Nanobody swaps against a cadherin domain of human protocadherin gamma-B6

Target: SRDEYRISLSENLPPGSPVLQVTATDQDEGVNAEINYYFRSTAQSTKHMFSLDEKTGMIKNNQSFDFEDVERYTMEVEAKDGGGLSTQCKVIIEILDENDNSPEI

Starting nanobody: QVQLQESGGGLVQPGGSLRLSCAASGLSSNIDFESWYRQAPGKERELVATTFLRTGTTQYADSVKGRFTISRDNAKNTVSLQMNSLKPEDTAVYYCNLIYYKDGRYHFYWGQGTQVTVSS

Predicted structure:
Amino acid sequence: SRDEYRISLSENLPPGSPVLQVTATDQDEGVNAEINYYFRSTAQSTKHMFSLDEKTGMIKNNQSFDFEDVERYTMEVEAKDGGGLSTQCKVIIEILDENDNSPEI
Amino acid sequence: QVQLQESGGGLVQPGGSLRLSCAASGLSSNIDFESWYRQAPGKERELVATTFLRTGTTQYADSVKGRFTISRDNAKNTVSLQMNSLKPEDTAVYYCNLIYYKDGRYHFYWGQGTQVTVSS
Repeated sequence: SRDEYRISLSENLPPGSPVLQVTATDQDEGVNAEINYYFRSTAQSTKHMFSLDEKTGMIKNNQSFDFEDVERYTMEVEAKDGGGLSTQCKVIIEILDENDNSPEI
Repeated sequence: QVQLQESGGGLVQPGGSLRLSCAASGLSSNIDFESWYRQAPGKERELVATTFLRTGTTQYADSVKGRFTISRDNAKNTVSLQMNSLKPEDTAVYYCNLIYYKDGRYHFYWGQGTQVTVSS
């Protein structure tokens, strides 16, 4: 139900960690087991860094992040149902330097 | 403000059991994921188990499947990791982690860690 998902992550996040779960916009109760999720026109570097579970919408990191290499990833996720309807959302993942992930004040 | 407090670590013999707990304070009900990670001396921190609160699904690292169980007590806002059939390879500092949604974005926090040592 969101057009945009945004999270800030530590560069120390281990590979295979859950990052976000996207859900199709405008879904109501009783909605389809047939929703599938896909990266839209995603660069190979992003596919290397993140996986998307087609059935659940779960995004995980495949590799450790390097703040000095890439500080921000932007991707689009498309959700399609079995009837050919689709919707899209934007996912923004910001990588923090190790010391920027401080406790709440 | 959010605080995570791990407990339950200690020294145990191979084949033994421990139960870790992580209490979150400063939050009411916005947690999406709670996880346990571990870091052995000289190694990278690795994911051990995750519970996904919106779906109720759990996931485990292959090395701990069948031996560890993650569970949550919603009334106490506490996540636990039951560790059975412990092996020396399970020796590590175990960290609690959560991801929660507030003010239009997701937030990611580590606990302080609790030591688990499995030794004869």

The nanobody starts on a site that includes the target's Tyr5 to Leu9, Leu13 to Leu20, and Met58. Every structure and outcome here comes from a computer prediction, not a laboratory measurement. Numbering runs sequentially along each chain, without an antibody scheme. Swapped residues are always the binder's, and the residues they touch are the target's.

1. Problem: In CDR3, Tyr109 only grazes Glu104. In what direction, if any, would tyrosine 109 to arginine move predicted binding? Solution: Upward, making this mutant the running best. Arg109 holds no steady contact here, so the contacts leave the gain unexplained, though a positive charge may suit the nearby acidic Glu104.

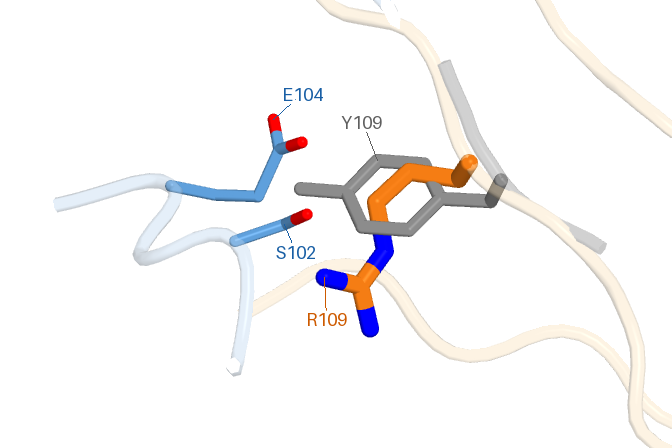
Tyrosine 109 to arginine near Ser102 and Glu104, with the old side chain gray, the new orange and target residues blue. Throughout, dashed lines are the polar contacts of just the one model drawn; the description keeps to bonds found in a majority of the models.

2. Problem: Phe108 in CDR3 packs against Leu9 and Leu13. Compared with the running best, does phenylalanine 108 to glutamine improve predicted binding? Solution: Yes, and the swap is kept. Gln108 still touches Leu9 and adds a hydrogen bond to the Ser10 backbone, which may outweigh losing its Leu13 contact and the bond from the binder's Trp110 to Asn12.

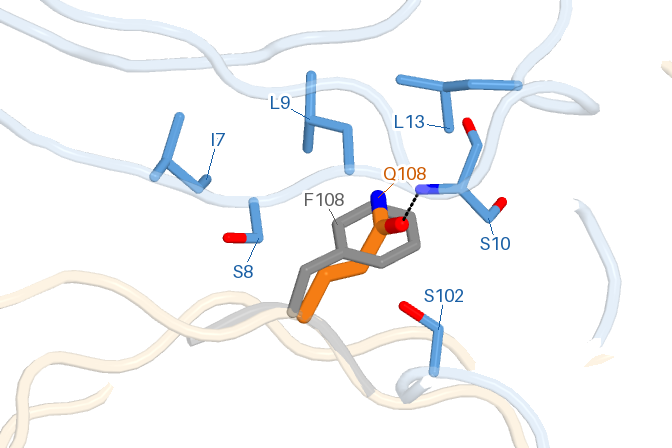
Phenylalanine 108 to glutamine near Leu9, Ser10 and Leu13.

3. Problem: Phe52 in CDR2 rests on Met58. What would you expect phenylalanine 52 to arginine to do to binding strength, if anything? Solution: Probably nothing, by the prediction, so the running best stands. Arg52 lies against Gln21 instead, apparently an even trade.

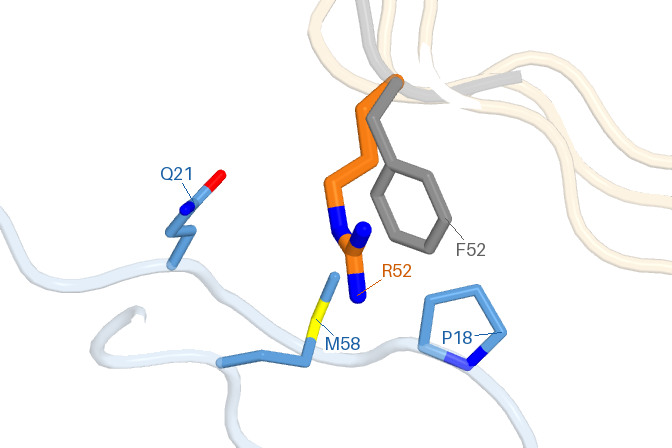
Phenylalanine 52 to arginine near Pro18, Gln21 and Met58.

4. Problem: In CDR3, Ile99 packs on Ile7 and Val19, and Tyr101 on Arg2. Arg105 touches Arg6, hydrogen-bonds to Ser8 and forms a salt bridge with Glu94. Are isoleucine 99 to lysine, tyrosine 101 to tryptophan and arginine 105 to lysine together likely to harm binding? Solution: Yes, the predicted harm is large, and the mutant is dropped. Trp101 adds Tyr5, but Lys99 loses Val19 and Lys105 has no steady partner. A charge on a hydrophobic patch and the loss of arginine's polar contacts may both contribute.

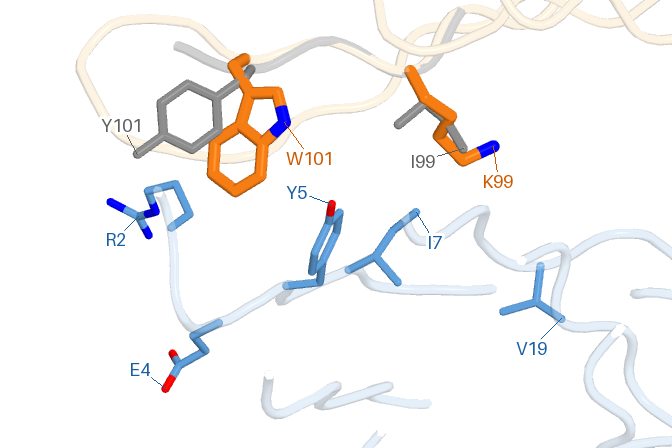
Isoleucine 99 to lysine and tyrosine 101 to tryptophan near Arg2, Tyr5, Ile7 and Val19, with the old binder overlaid on the new pose.

5. Problem: Phe33 in CDR1 covers Pro18, Leu20, Gln21 and Met58. Which way, if any, would phenylalanine 33 to aspartate move predicted binding? Solution: Sharply downward, and the swap is discarded. The mutant cannot be placed on the target with confidence. A short, charged side chain probably suits this largely hydrophobic surface poorly.

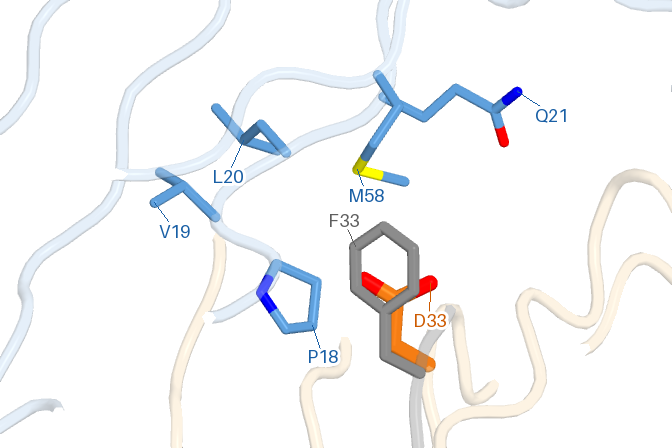
Phenylalanine 33 to aspartate near Pro18, Leu20, Gln21 and Met58.

6. Problem: Phe33 and Ile99 sit as before. Tyr106 in CDR3 packs on Tyr5, Ile7 and Leu20, hydrogen-bonds to Arg2 and pairs backbones with Arg6. Do phenylalanine 33 to tyrosine, isoleucine 99 to leucine and tyrosine 106 to phenylalanine improve on the running best? Solution: No, predicted binding is on a par, so none is kept. Tyr33 bonds to the Pro18 and Val19 backbone, while Leu99 loses Val19. Phe106 gives up Arg2 but retains its packing and extends the backbone pairing to Ser8. These conservative swaps may offset one another.

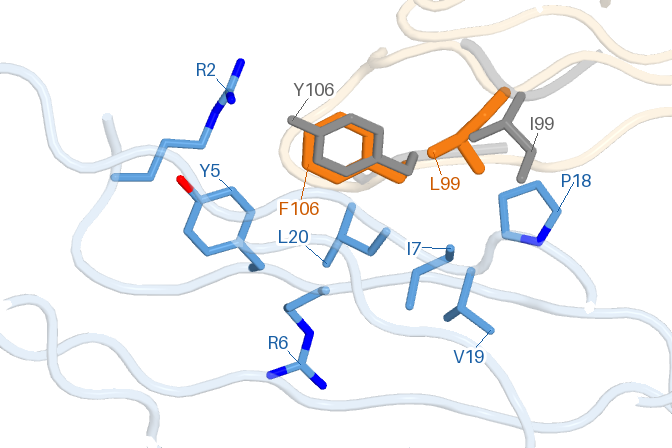
Tyrosine 106 to phenylalanine and isoleucine 99 to leucine near Tyr5, Ile7, Val19 and Leu20.

7. Problem: Asp32 in CDR1 and Asp103 in CDR3 lack steady contacts, while Phe33 covers the patch around Leu20. What would you expect from aspartate 32 to histidine, phenylalanine 33 to isoleucine and aspartate 103 to arginine? Solution: Stronger predicted binding, and all three enter the running best. His32 packs on Leu20 and Gln21 and bonds to the Gln21 backbone. The smaller Ile33 keeps Pro18 and Leu20, and Arg103 touches Ile105 and bonds to its backbone. Engaging idle positions plausibly helps, though no single swap can be credited.

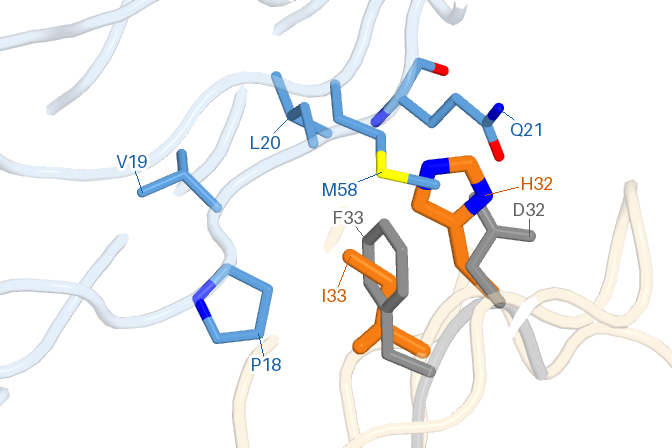
Phenylalanine 33 to isoleucine and aspartate 32 to histidine near Pro18, Leu20 and Gln21.

8. Problem: Tyr106 lays its ring against Tyr5, Ile7 and Leu20. Is tyrosine 106 to lysine likely to harm binding? Solution: Yes, severely in the prediction, so tyrosine stays. No reliable binding arrangement emerges. A flexible, charged chain probably cannot replace the ring on this hydrophobic patch, especially near the positive Arg2.

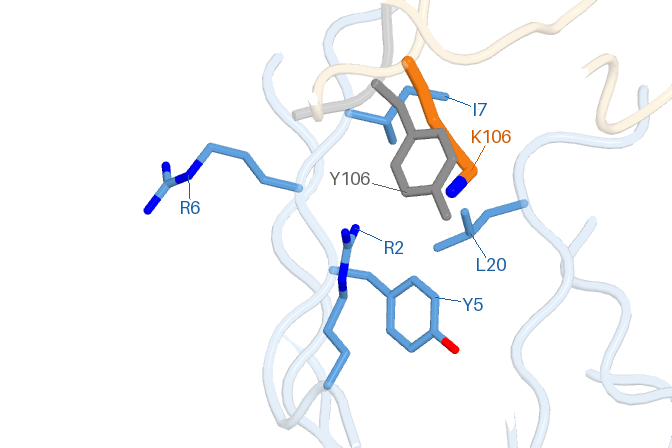
Tyrosine 106 to lysine near Arg2, Tyr5, Ile7 and Leu20.

9. Problem: Tyr106 makes the same contacts, including its hydrogen bond to Arg2. In what direction, if any, would tyrosine 106 to tryptophan move predicted binding? Solution: Far downward, and tyrosine stays again. Trp106 keeps the packing and backbone pairing but not the Arg2 bond, and the binder's His32 loses Leu20 and Gln21. Since the mutant carrying Phe106 also lacks that bond yet holds level, bulk is the likelier problem.

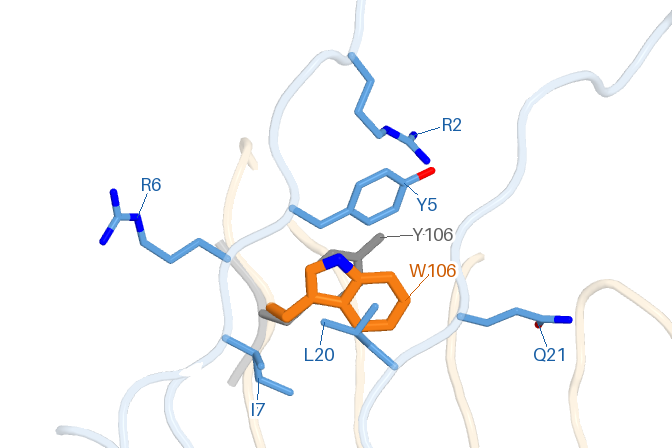
Tyrosine 106 to tryptophan near Tyr5, Ile7, Leu20 and Gln21.

10. Problem: Ile33 touches Pro18 and Leu20, Tyr101 bonds to Arg2, and Arg103 holds Ile105. Do isoleucine 33 to leucine, tyrosine 101 to lysine and arginine 103 to aspartate improve on the running best? Solution: No, predicted binding declines, and the mutant is set aside. Leu33 keeps only Pro18, Lys101 and Asp103 find no steady partners, and the binder's Tyr100 and Lys102 lose packing on Glu104. Like charges may contribute, with Lys101 near Arg2 and Asp103 near Glu104.

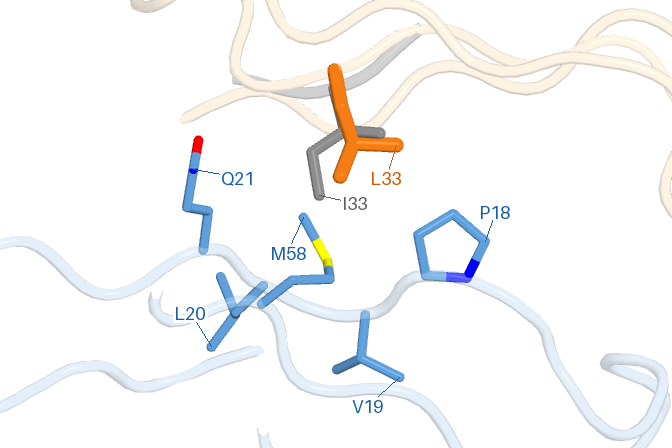
Isoleucine 33 to leucine near Pro18, Leu20 and Met58.

11. Problem: Phe52 now touches Pro18, Gln21 and Met58. What would you expect phenylalanine 52 to leucine to do to binding, if anything? Solution: Probably nothing, according to the prediction, so phenylalanine remains. Leu52 retains Gln21 and Met58, although the binder's Arg103 loses its bond to Ile105. With arginine also tolerated, this position seems not to need a ring.

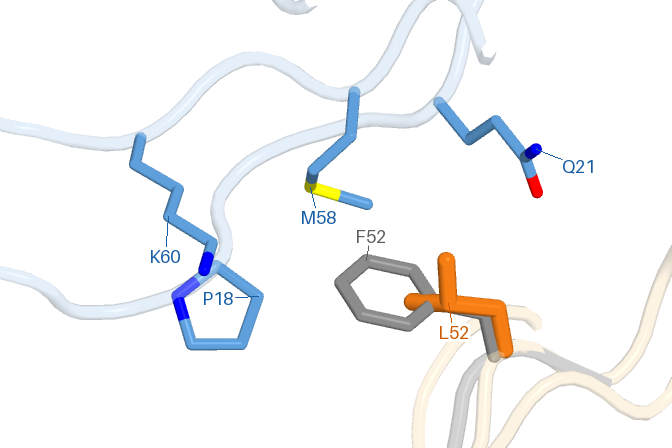
Phenylalanine 52 to leucine near Pro18, Gln21 and Met58.

12. Problem: Ile99 sits against Ile7 and Val19. Is isoleucine 99 to arginine likely to harm binding? Solution: Yes, the modelled loss is large, and the swap is rejected. Arg99 trades that packing for a bond to the Pro18 backbone, the nanobody shifts, and its His32 leaves Leu20 and Gln21. The hydrophobic spot apparently cannot accommodate a long, charged side chain.

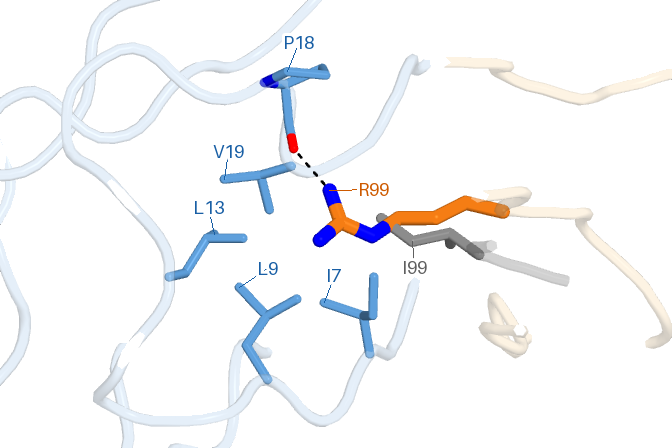
Isoleucine 99 to arginine near Ile7, Pro18 and Val19.

13. Problem: His32 holds Leu20 and Gln21, Ile33 touches Pro18 and Leu20, and Tyr101 bonds to Arg2. Which way, if any, would histidine 32 to aspartate, isoleucine 33 to leucine and tyrosine 101 to aspartate move predicted binding? Solution: Steeply downward, leaving the running best unchanged. Asp101 forms a salt bridge with Arg2, but Asp32 has no steady contact and Leu33 trades Leu20 for Met58. The new charge pair seemingly cannot repay the lost packing.

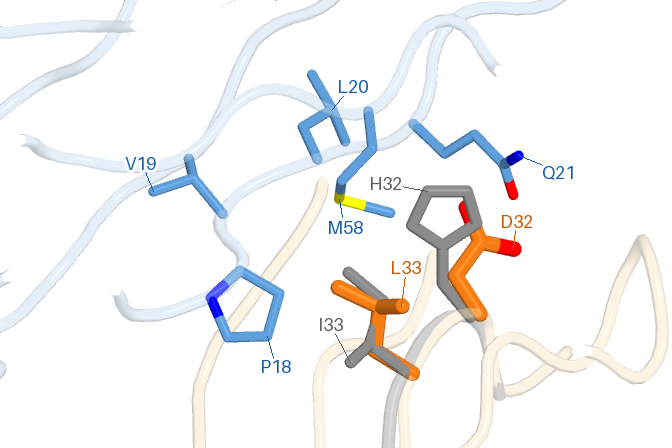
Isoleucine 33 to leucine and histidine 32 to aspartate near Pro18, Leu20, Gln21 and Met58.

14. Problem: His32 and Tyr101 sit as before. In the running best, Arg109 now touches Asn101, bonds to the Ser102 backbone and forms a salt bridge with Glu104. Do histidine 32 to lysine, tyrosine 101 to valine and arginine 109 to asparagine improve predicted binding? Solution: No, it falls greatly, and none is kept. No new side chain makes steady contact, and the binder's Tyr100 loses its bond to Glu104. Releasing several attachment points at once probably explains the drop.

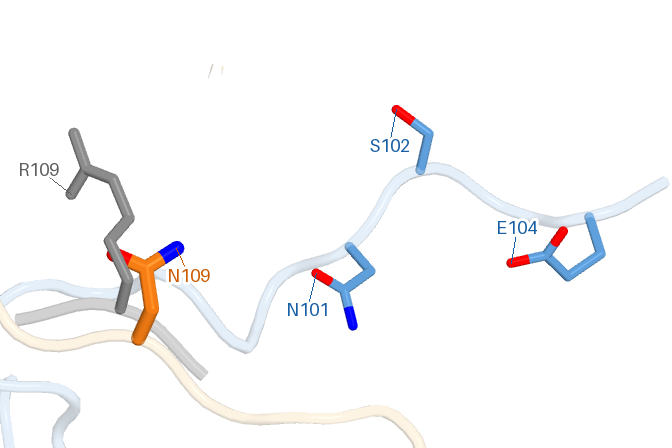
Arginine 109 to asparagine near the target's Asn101, Ser102 and Glu104.

15. Problem: Ile31 in CDR1 has no steady contact, His32 holds Leu20 and Gln21, and Arg109 pairs with Glu104. What would you expect from isoleucine 31 to valine, histidine 32 to tyrosine and arginine 109 to tyrosine? Solution: Much weaker predicted binding, so the mutant is dropped. Val31 stays idle and Tyr32 reproduces histidine's contacts, but Tyr109 has no steady partner, and the binder's Tyr100 and Lys102 lose contacts with Glu104. Together with the first mutant, this suggests that losing Arg109 is the main cost.

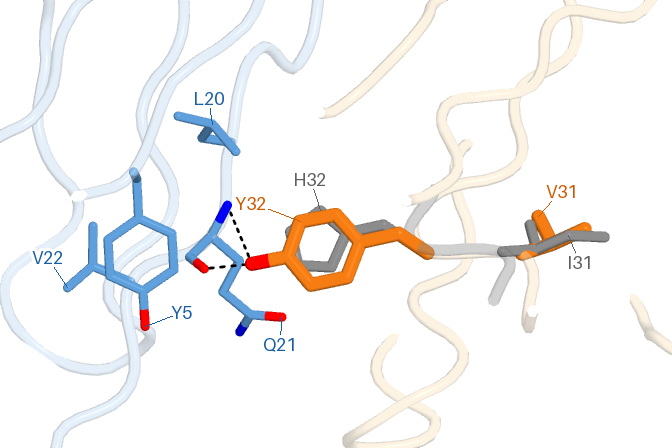
Histidine 32 to tyrosine and isoleucine 31 to valine near Leu20 and Gln21.

16. Problem: Thr55 in CDR2 brushes Gln21. In CDR3, Tyr100 hydrogen-bonds to Glu104 and His107 to Ser102. Are threonine 55 to leucine, tyrosine 100 to lysine and histidine 107 to methionine likely to harm binding? Solution: Yes, predicted binding weakens, and the running best stands. Leu55 reaches Thr56 and the binder's Arg54 gains a salt bridge with Asp28, but Lys100 and Met107 make no steady contacts, and the binder's His32 loses its hold. Those losses probably outweigh the gains.

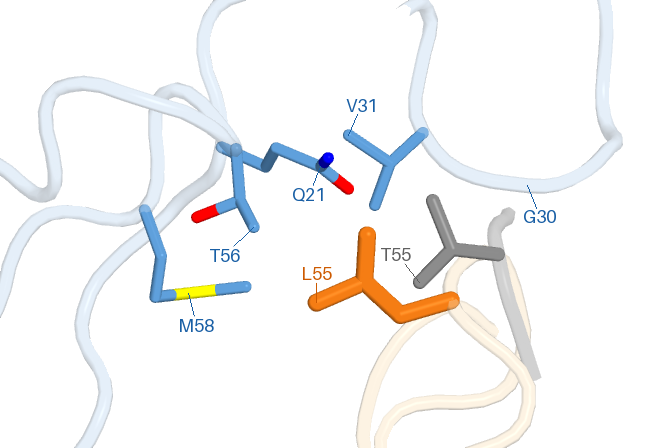
Threonine 55 to leucine near the target's Gln21, Thr56 and Met58.

The overall best is mutant 7, which carries His32, Ile33, Arg103, Gln108 and Arg109. It is predicted to bind far better than the start, with a confidently modelled interface.

Final nanobody: QVQLQESGGGLVQPGGSLRLSCAASGLSSNIHIESWYRQAPGKERELVATTFLRTGTTQYADSVKGRFTISRDNAKNTVSLQMNSLKPEDTAVYYCNLIYYKRGRYHQRWGQGTQVTVSS

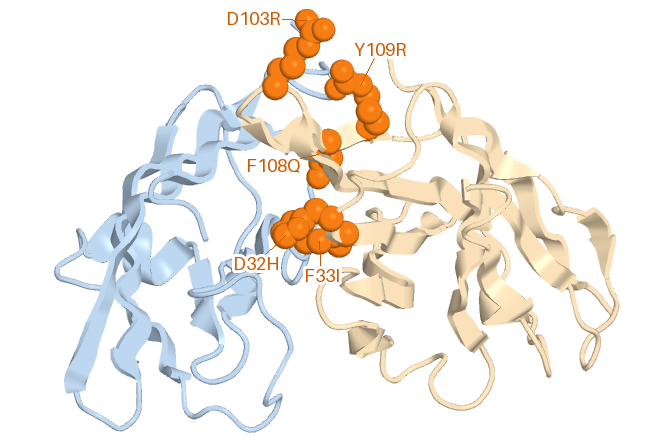
The final complex, with the target pale blue, the binder pale orange and side chains that differ from the start as orange spheres.

The predictions favor a hydrophobic center: binder Ile99 against Ile7 and Val19, a tyrosine-sized ring at 106 against Tyr5, Ile7 and Leu20, and an uncharged, hydrophobic side chain at 33 over Pro18. They disfavor aspartate at 33, arginine at 99, and lysine or tryptophan at 106. Position 52 is more forgiving.

Around that center, they favor glutamine at 108 for the Ser10 backbone and arginine at 109 for Glu104. Evidence from combined swaps also supports a ring at 32 on Leu20 and Gln21, and keeping the binder's Tyr100, Tyr101, Arg103, Arg105 and His107 with their polar partners. Avoid trading established packing for a new salt bridge or hydrogen bond when the swap also dislodges neighboring contacts.